The target was a uridine/cytidine kinase from a Myxococcales bacterium: MLVVGLAGGTASGKTTVVGSIRDALGPEQVAVMALDHYYRDLSALPLNERKNYNFDHPDAFDLPLILRDLERLKSGHVIERPVYSFALSVRTDETVRIEPAPVVMVEGILALAHPELLEHYDLRIFVESANDLRLIRRLQRDVAERGRSLEETTERYLRWVRPMHQAFVEPSKAAADIVLQNYRSPERAIRLLVKALGA

The starting design was an 85-residue minibinder: QKTYDEAVIAALKIKIDNPKARFSLRLYANPNGEATLQIKNEDGEEFIIDITQVDDEVEVKIYKTGDDEELKELLEELMEELEDD

This is the structural model for those sequences.
């Protein structure tokens, strides 16, 4: 079993890279742990505190659960990955069944920012993209797909996303084994990774 | 027959096969089909490998900034993989 950590800023293309690798190798060959579903369960907090919570800080993630699920996959066990509601800022009662695979990809903005996770990775990838492109893609996604206003998305970006990216996400690139530049067209780099992982 | 893609794949496989090795790889892709592979150890010593394709031939240029013996051995392994063409 090969464990791959894959990070990058919000809307950097990391989900596309992971999806392309999974599609090329086959869905049975790659298990994906998407860390944006592993936020701490905030259901005990009042709604106003949940709405103002800093989801871009490393402390926002349920690291013990992430480590437990990763160890279970590495031991050949099925996991029940949590499903997080971004609209309500809570962990739902739903889970997603993830079966072990020859490749396990741990994907998230802070996948390389937790020292405890770094020890589990055989390969560490950082997807790099231009800040202006990531901002544009983030705004389009949040407005079009997540039901957020432009004002809300912009306020959250300036208040939390950008400062936390500078403090934690960007510095975590130093831990990467591979930096994939997704400024224009990453398809060749993806094809090369697929061939290296599939051989 | 070594191609540009085979050279990059060989370098990536060396890292995948040596997950405890203390070096990092940086792959830069561009629209001209060129790639730059940077190999860097934990002490900041690095080799920069420019891989270009001219017509049907692959050119590999290696630049060295340090004396890391483990990294030298990995580069020699890469070059041996490429010599099979």
């Amino acid at each position: 079993m090969l464990v791959v950590g894959l990070a990058g800023g919000t809307a950097s293309g990391k989900t596309t890279v992971v999806g392309s690798i999974r599609d090329a190798l086959g869905p049975e060959q790659v298990a994906v742990m998407a860390l944006d579903h592993y936020y701490r369960d905030l259901s005990a907090l009042p709604l106003n505190e949940r709405k103002n919570y800093n989801f871009d800080h490393p402390d926002a993630f349920d690291l013990p659960l992430i480590l437990r699920d990763l160890e279970r996959l590495k031991s050949g066990h099925v996991i029940e990955r949590p499903v997080y509601s971004f609209a309500l800022s809570v962990r739902t009662d739903e889970t997603v069944r993830i079966e072990p695979a020859p490749v396990v990809m741990v994907e998230g903005i802070l996948a390389l920012a937790h020292p405890e996770l770094l020890e589990h990775y055989d390969l560490r990838i950082f997807v790099e993209s231009a800040n202006d492109l990531r901002l544009i893609r983030r705004l389009q996604r949040d407005v079009a797909e997540r039901g957020r206003s432009l004002e809300e998305t912009t306020e959250r970006y300036l208040r939390w996303v950008r400062p936390m990216h500078q403090a934690f996400v960007e510095p975590s690139k130093a831990a990467a084994d591979i930096v994939l530049q997704n400024y224009r067209s990453p398809e060749r780099a993806i094809r090369l990774l697929v061939k290296a992982l599939g051989a | 027959q070594k191609t540009y893609d085979e050279a990059v794949i060989a370098a990536l496989k060396i890292k995948i096969d040596n997950p405890k090795a203390r070096f990092s790889l940086r792959l830069y892709a561009n629209p001209n089909g060129e790639a730059t592979l940077q190999i860097k150890n934990e002490d900041g010593e690095e080799f920069i490998i420019d891989i270009t394709q001219v017509d049907d031939e692959v050119e590999v240029k290696i630049y060295k900034t340090g004396d890391d013996e483990e990294l030298k051995e990995l580069l020699e392994e890469l070059m041996e993989e490429l010599e099979d063409d």

The binder's first helix lay against a helix near the target's C-terminus. Binder residues Val8, Ile9, Leu12 and Ile16 covered a nonpolar patch including target Leu123, Ile178, Leu192, Leu193 and Ala196, flanked by salt bridges from Asp5 to target Arg188 and from Lys15 to target Asp177. Below, residues numbered above 85 belong to the target, and others to the binder unless stated.

All structures and outcomes were computed, and none was measured experimentally. Each trial modified the incumbent, the best design so far.

## Trial 1

Asp5Glu with Arg26Gln was computed to be unfavorable. Asp5 had bridged to Arg188 and packed against Leu192, while Arg26 only grazed Asp177. The variant could not be placed reliably, leaving the cause unresolved, and was dropped.

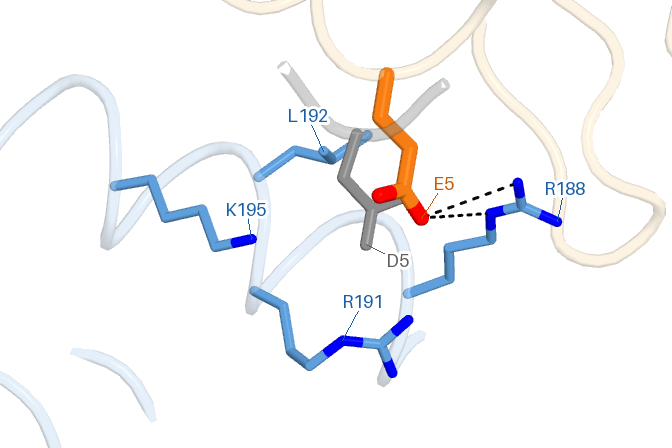
Asp5Glu near target Arg188 and Leu192, with the old side chain gray, the new one orange and target residues blue. Dashes in these pictures mark polar contacts in a single prediction; a bond that most other predictions lack is treated as absent in the text.

## Trial 2

Leu27Ala and Glu34Asp left the predicted stability about unchanged. These strand residues lost only marginal contacts, with Val179 and Arg188 respectively, which probably contributed little. Although the binder shifted, the starting design remained the incumbent.

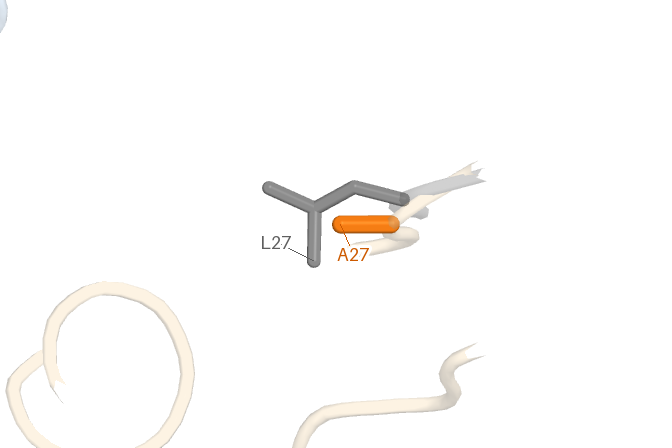
Leu27Ala, with the old binder laid onto the new pose and no target residue close enough to draw.

## Trial 3

Ile9Leu with Lys13Asp was computed to be neutral and was not kept. In a shifted pose, Leu9 retained Leu192 and Lys195 but lost Ala196. Asp13 merely brushed Ala196, whereas lysine had packed against it and Ala199. This edge apparently tolerated looser packing.

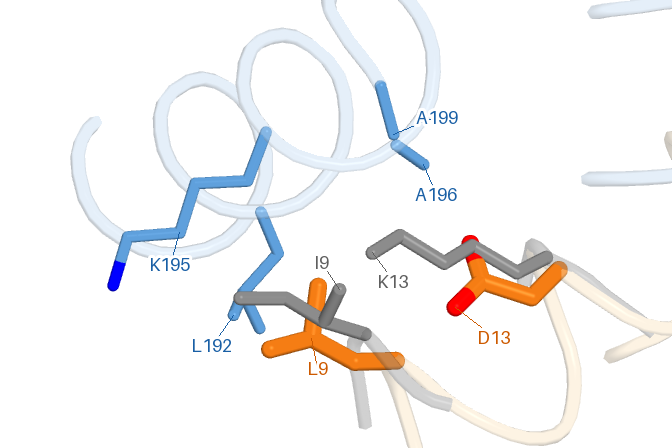
Ile9Leu and Lys13Asp beside target Leu192, Lys195, Ala196 and Ala199.

## Trial 4

Lys15Gln and Ile16Ser made binding less likely, by the model, and were discarded. No dependable pose emerged. Glutamine lacked the charge that had paired with Asp177, and serine was a small, polar substitute for an isoleucine covering target Leu2, Leu123 and Ala196. Either could have been responsible.

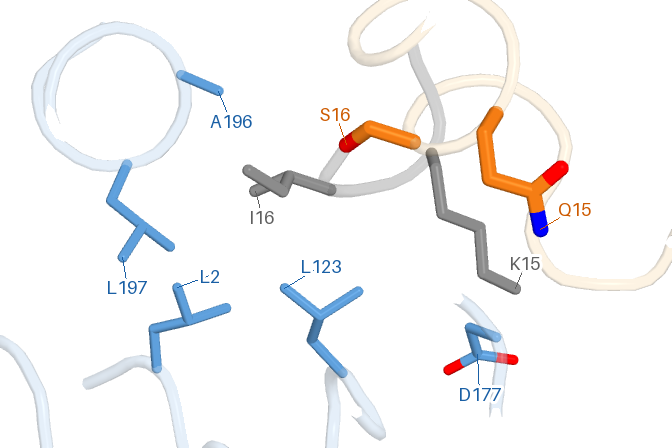
Ile16Ser and Lys15Gln near target Leu123, Asp177 and Ala196.

## Trial 5

Ile9Asp, Leu25Val and Pro31Tyr together were predicted to destabilize the complex, and were rejected. The pose was uncertain, but only Ile9 had made substantial contact, with Leu192, Lys195 and Ala196. Burying a carboxylate there would plausibly be costly.

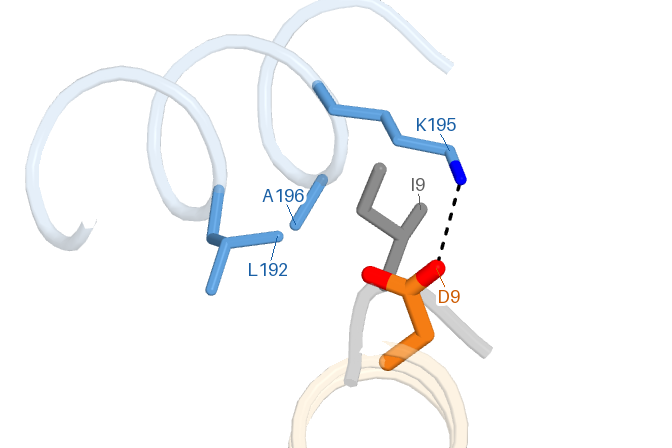
Ile9Asp beside target Leu192, Lys195 and Ala196.

## Trial 6

Asp5Glu with Leu25Ala was computed to be unfavorable and was set aside. Again there was no reliable pose. Leu25 had only skimmed Asp177, and the mutation shared with trial 1 suggested that glutamate's extra length suited the Arg188 site poorly, although it was never tested alone.

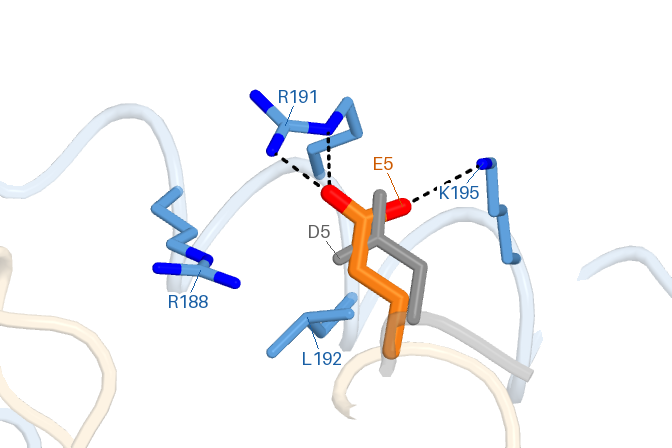
Asp5Glu near target Arg188, Arg191 and Leu192.

## Trial 7

Lys15Val and Ala29Leu were predicted to stabilize the complex greatly, giving a new incumbent. Val15 gave up the Asp177 salt bridge but still packed there. Ala29 had made no lasting contact; Leu29 packed against Ala189 and formed backbone hydrogen bonds with Val179 and Gln181.

As the binder shifted, Leu27's backbone bonded to Asp177, Tyr28 met Val179, and Ile16 exchanged target Leu2 for Leu197. The binder's first strand now paired with a target strand, probably explaining the gain, though neither mutation could be credited separately.

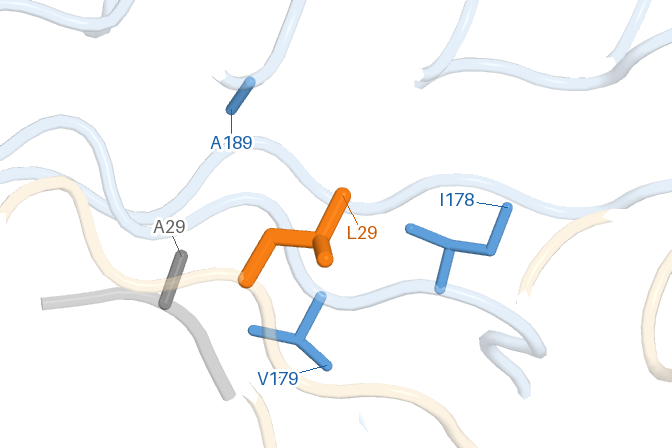
Ala29Leu near target Ile178, Val179 and Ala189, with the old binder laid onto the new pose.

## Trial 8

With Val15Ala and Ile16Leu, the design was less likely to bind, by the model, and the incumbent stood. Leu16 preserved the contacts with Leu123, Ala196 and Leu197, but the smaller Ala15 no longer reached Asp177. Ile9 also lost Ala196, and Lys20 approached the like-charged Arg124. Thinner packing and repulsion may both have contributed.

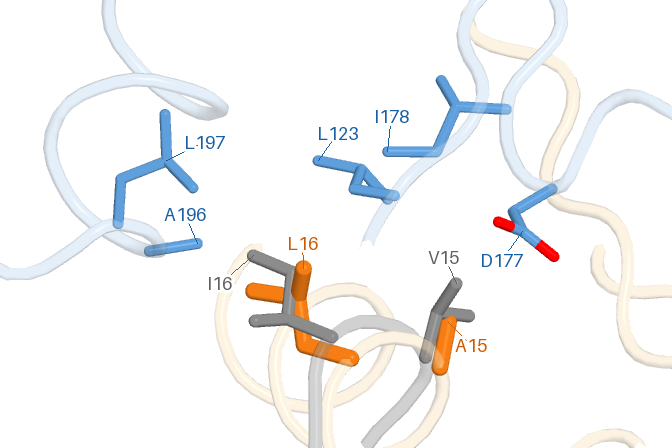
Ile16Leu and Val15Ala near target Leu123, Asp177, Ala196 and Leu197.

## Trial 9

Pro19Lys with Arg26Gln was computed to be favorable, and both were carried forward. Lys19 packed against Asp122, where proline had by now no steady contact. Gln26 kept arginine's Val179 packing and hydrogen bond to the Ala176 backbone, while trading Ala174 for a backbone bond to Lys173. The added loop contact or the amide's fit could explain the improvement.

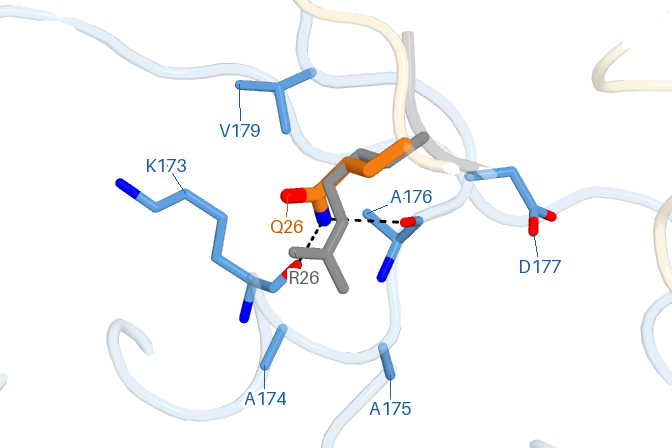
Arg26Gln beside target Lys173, Ala174, Ala176 and Val179.

## Trial 10

Lys19His and Leu25His left the design about as likely to bind, by the model, and were not adopted. His19 still packed against Asp122, and His25, like leucine, only grazed Ala176 and Asp177. A new bridge from Asp5 to Arg191 brought no evident benefit.

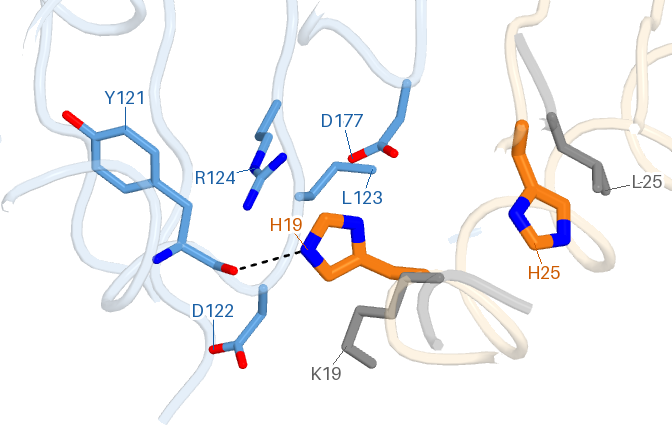
Lys19His and Leu25His near target Asp122, Arg124 and Asp177.

## Trial 11

The combination of Asn32Glu, Lys40Ala and Gln53Glu was computed to be neutral, so the incumbent stayed. Glu32 gained a salt bridge to Arg184, Glu53 turned a hydrogen bond with Arg188 into another, and position 40 remained outside the interface. Such pairs may barely repay the cost of shedding water.

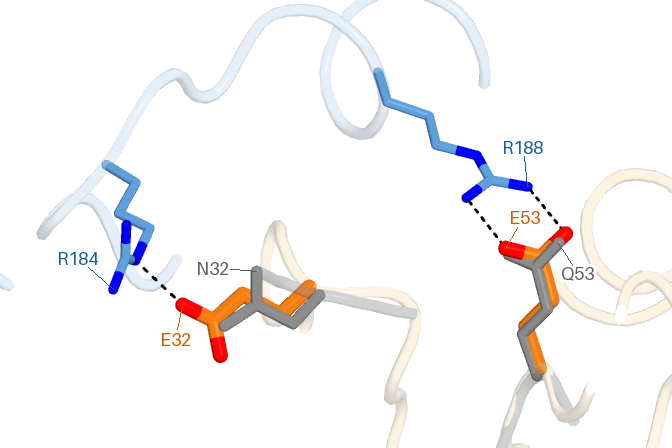
Gln53Glu and Asn32Glu with target Arg184 and Arg188.

## Trial 12

Asp5Ser, Leu12Ala and Leu29Phe were predicted to destabilize the complex and were abandoned. Ser5 lost the Arg188 bridge, and Ala12 relinquished Ile178, Leu192 and Leu193, scarcely reaching Ala196. Phe29 retained leucine's packing on Ile178, Leu180 and Ala189, along with the strand pairing, so the two truncations seemed the likelier cause.

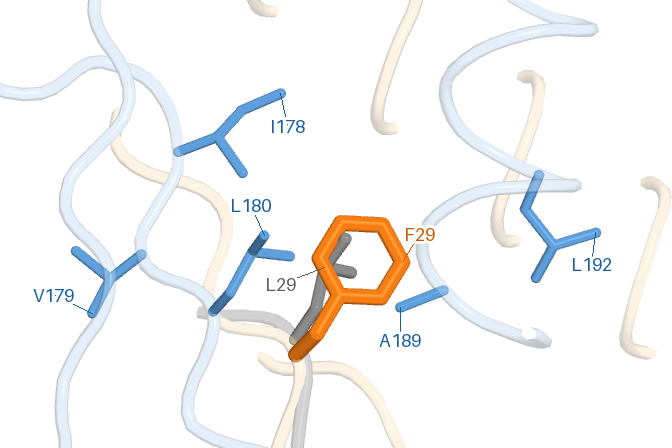
Leu29Phe among target Ile178, Leu180, Ala189 and Leu192.

## Trial 13

Tyr4Leu with Leu27Met had no appreciable effect on predicted stability and was not retained. Leu4 largely lost tyrosine's contact with Arg188, while Met27 maintained the backbone bonds to Asp177 and Val179. New hydrogen bonds from Asn32 to Arg184 and Arg188 may have offset the losses.

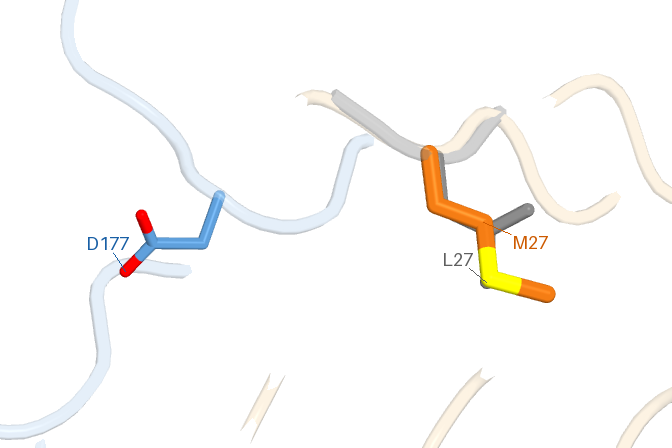
Leu27Met beside target Asp177.

## Trial 14

Thr3Ser and Ser24Lys made the design more likely to bind, by the model, and it became the incumbent. Neither original residue had held a steady contact, nor did Ser3. Lysine, however, reached the backbone of Ala175 and Ala176. Its hydrogen bonds to these carbonyls at a helix end probably outweighed repulsion from nearby Arg124.

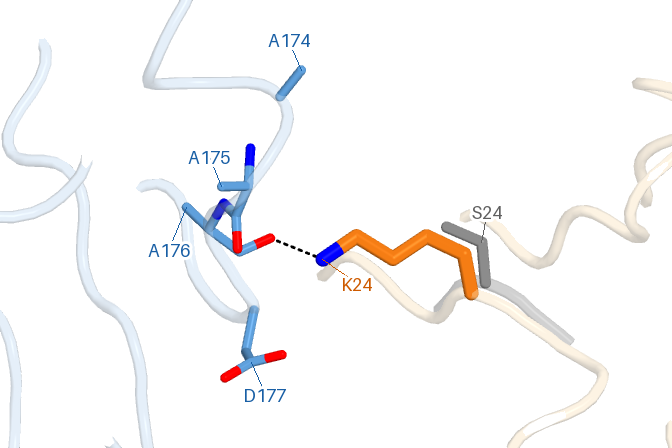
Ser24Lys near target Ala175, Ala176 and Asp177.

## Trial 15

Leu27Tyr with Tyr28Lys was computed to be highly unfavorable and was rejected. Tyr27 kept the backbone pairing, but Lys28 hardly reached Val179, against which tyrosine had packed. Contacts from Leu12 to Leu193, Val15 to Asp177 and Asn30 to Gln181 also disappeared, suggesting that the bulkier residue 27 may have displaced neighboring parts of the binder.

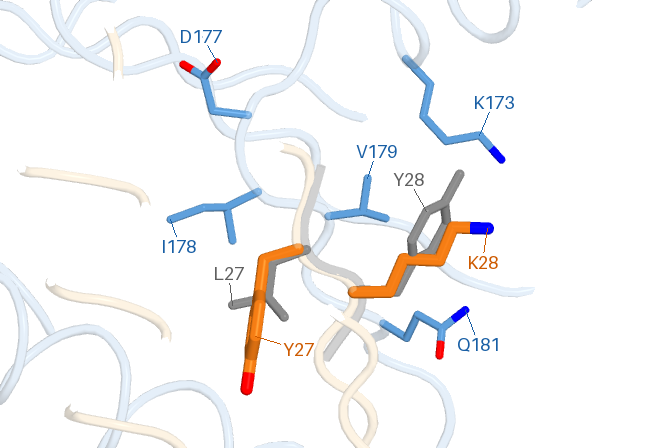
Leu27Tyr and Tyr28Lys along target Asp177, Ile178, Val179 and Gln181.

## Trial 16

Leu12Phe, Leu25Lys and Leu27Ile were predicted to destabilize the complex severely, and none was kept. Positions 25 and 27 made the same contacts as before. Phe12 lost Leu192, however, while Ile9, Lys13 and Ile16 lost Leu192, Ala196 and Leu197 respectively. The ring may have wedged the helices apart.

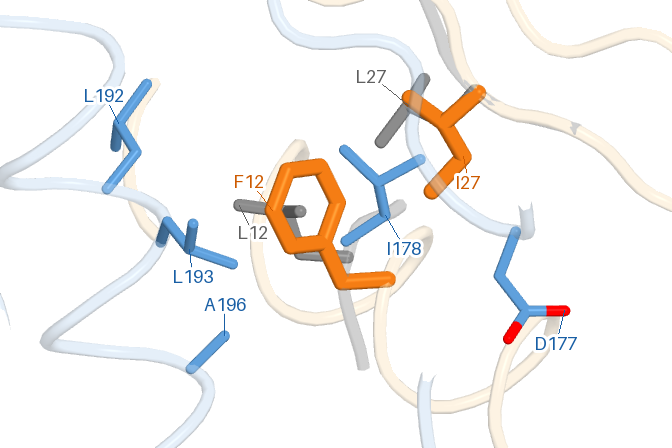
Leu12Phe and Leu27Ile near target Ile178, Leu192, Leu193 and Ala196.

## Trial 17

Leu12Phe with Asn30Ser was computed to be unfavorable, leaving the incumbent in place. Ser30 lost asparagine's hydrogen bond to Gln181. More tellingly, the same helix contacts vanished as in trial 16, supporting the inference that phenylalanine was too large for position 12.

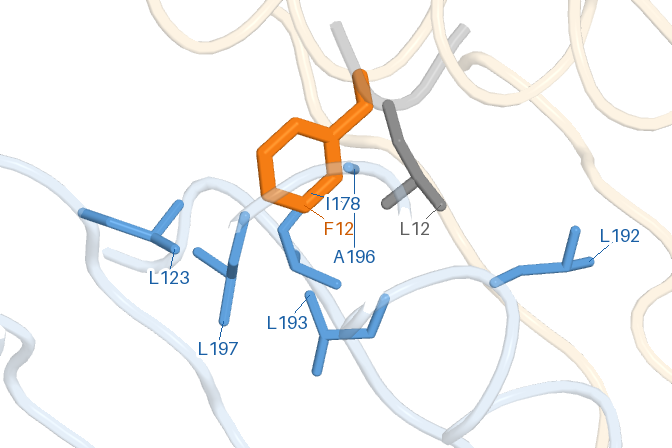
Leu12Phe among target Ile178, Leu192, Leu193 and Ala196.

## Trial 18

Asn30Ala, Asn32Glu and Leu71Met were predicted to stabilize the complex and were adopted. Ala30 surrendered the Gln181 hydrogen bond, and Met71 lay away from the interface. Glu32 replaced a hydrogen bond to Arg184 with a salt bridge to Arg188. That bridge may have helped, but the same mutation, paired with Arg184 in trial 11, had accompanied no gain.

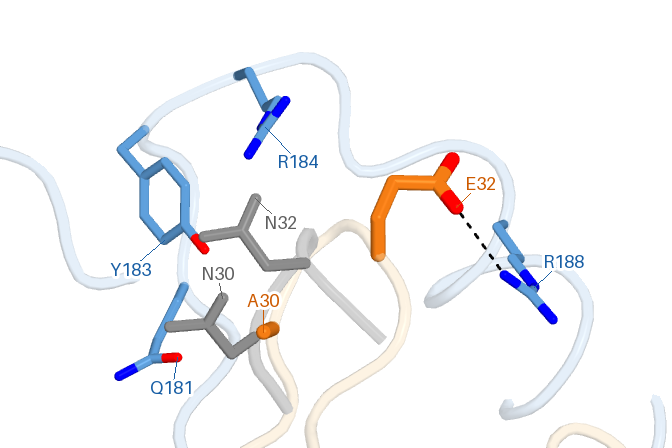
Asn30Ala and Asn32Glu near target Gln181, Tyr183, Arg184 and Arg188.

## The resulting design

The best design combined the mutations of trials 7, 9, 14 and 18. It had a confidently modelled interface and was far more likely to bind than the starting design, by the model.

Its sequence was: QKSYDEAVIAALKIVIDNKKARFKLQLYLAPEGEATLQIKNEDGEEFIIDITQVDDEVEVKIYKTGDDEEMKELLEELMEELEDD

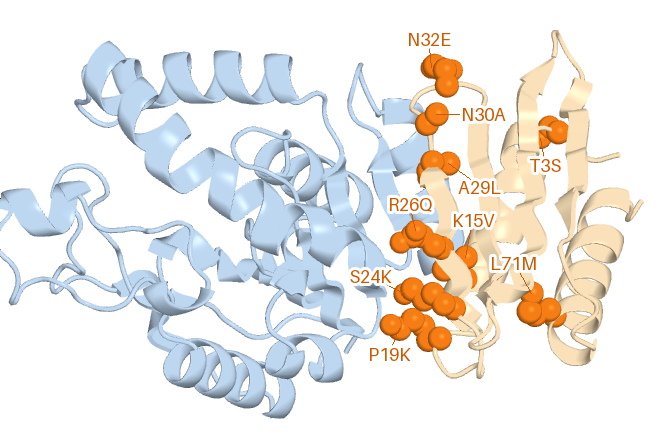
The final complex, with the target pale blue, the binder pale orange and side chains differing from the start as orange spheres.

The predictions favored a helix and a strand acting together. On the helix, aliphatic residues at positions 8, 9, 12 and 16 covered the target patch from Leu192 to Leu197, with leucine fitting position 12 and valine at 15 resting against Asp177. On the strand, backbone bonds from positions 27 and 29 engaged Asp177, Val179 and Gln181, supported by Tyr28 on Val179 and Leu29 against Leu180 and Ala189.

At the rim, the favored designs placed hydrogen-bond donors, Lys24 and Gln26, against the target backbone around Ala176, Lys19 beside Asp177, and the acidic Asp5 and Glu32 beside Arg188, although extra salt bridges did not guarantee improvement. Since mutations were always tested in groups, the cautions remain inferences: the predictions disfavored designs with alanine or phenylalanine at 12, aspartate at 9, serine at 16, alanine at 15, replacements for Asp5, or tyrosine at 27 combined with lysine at 28.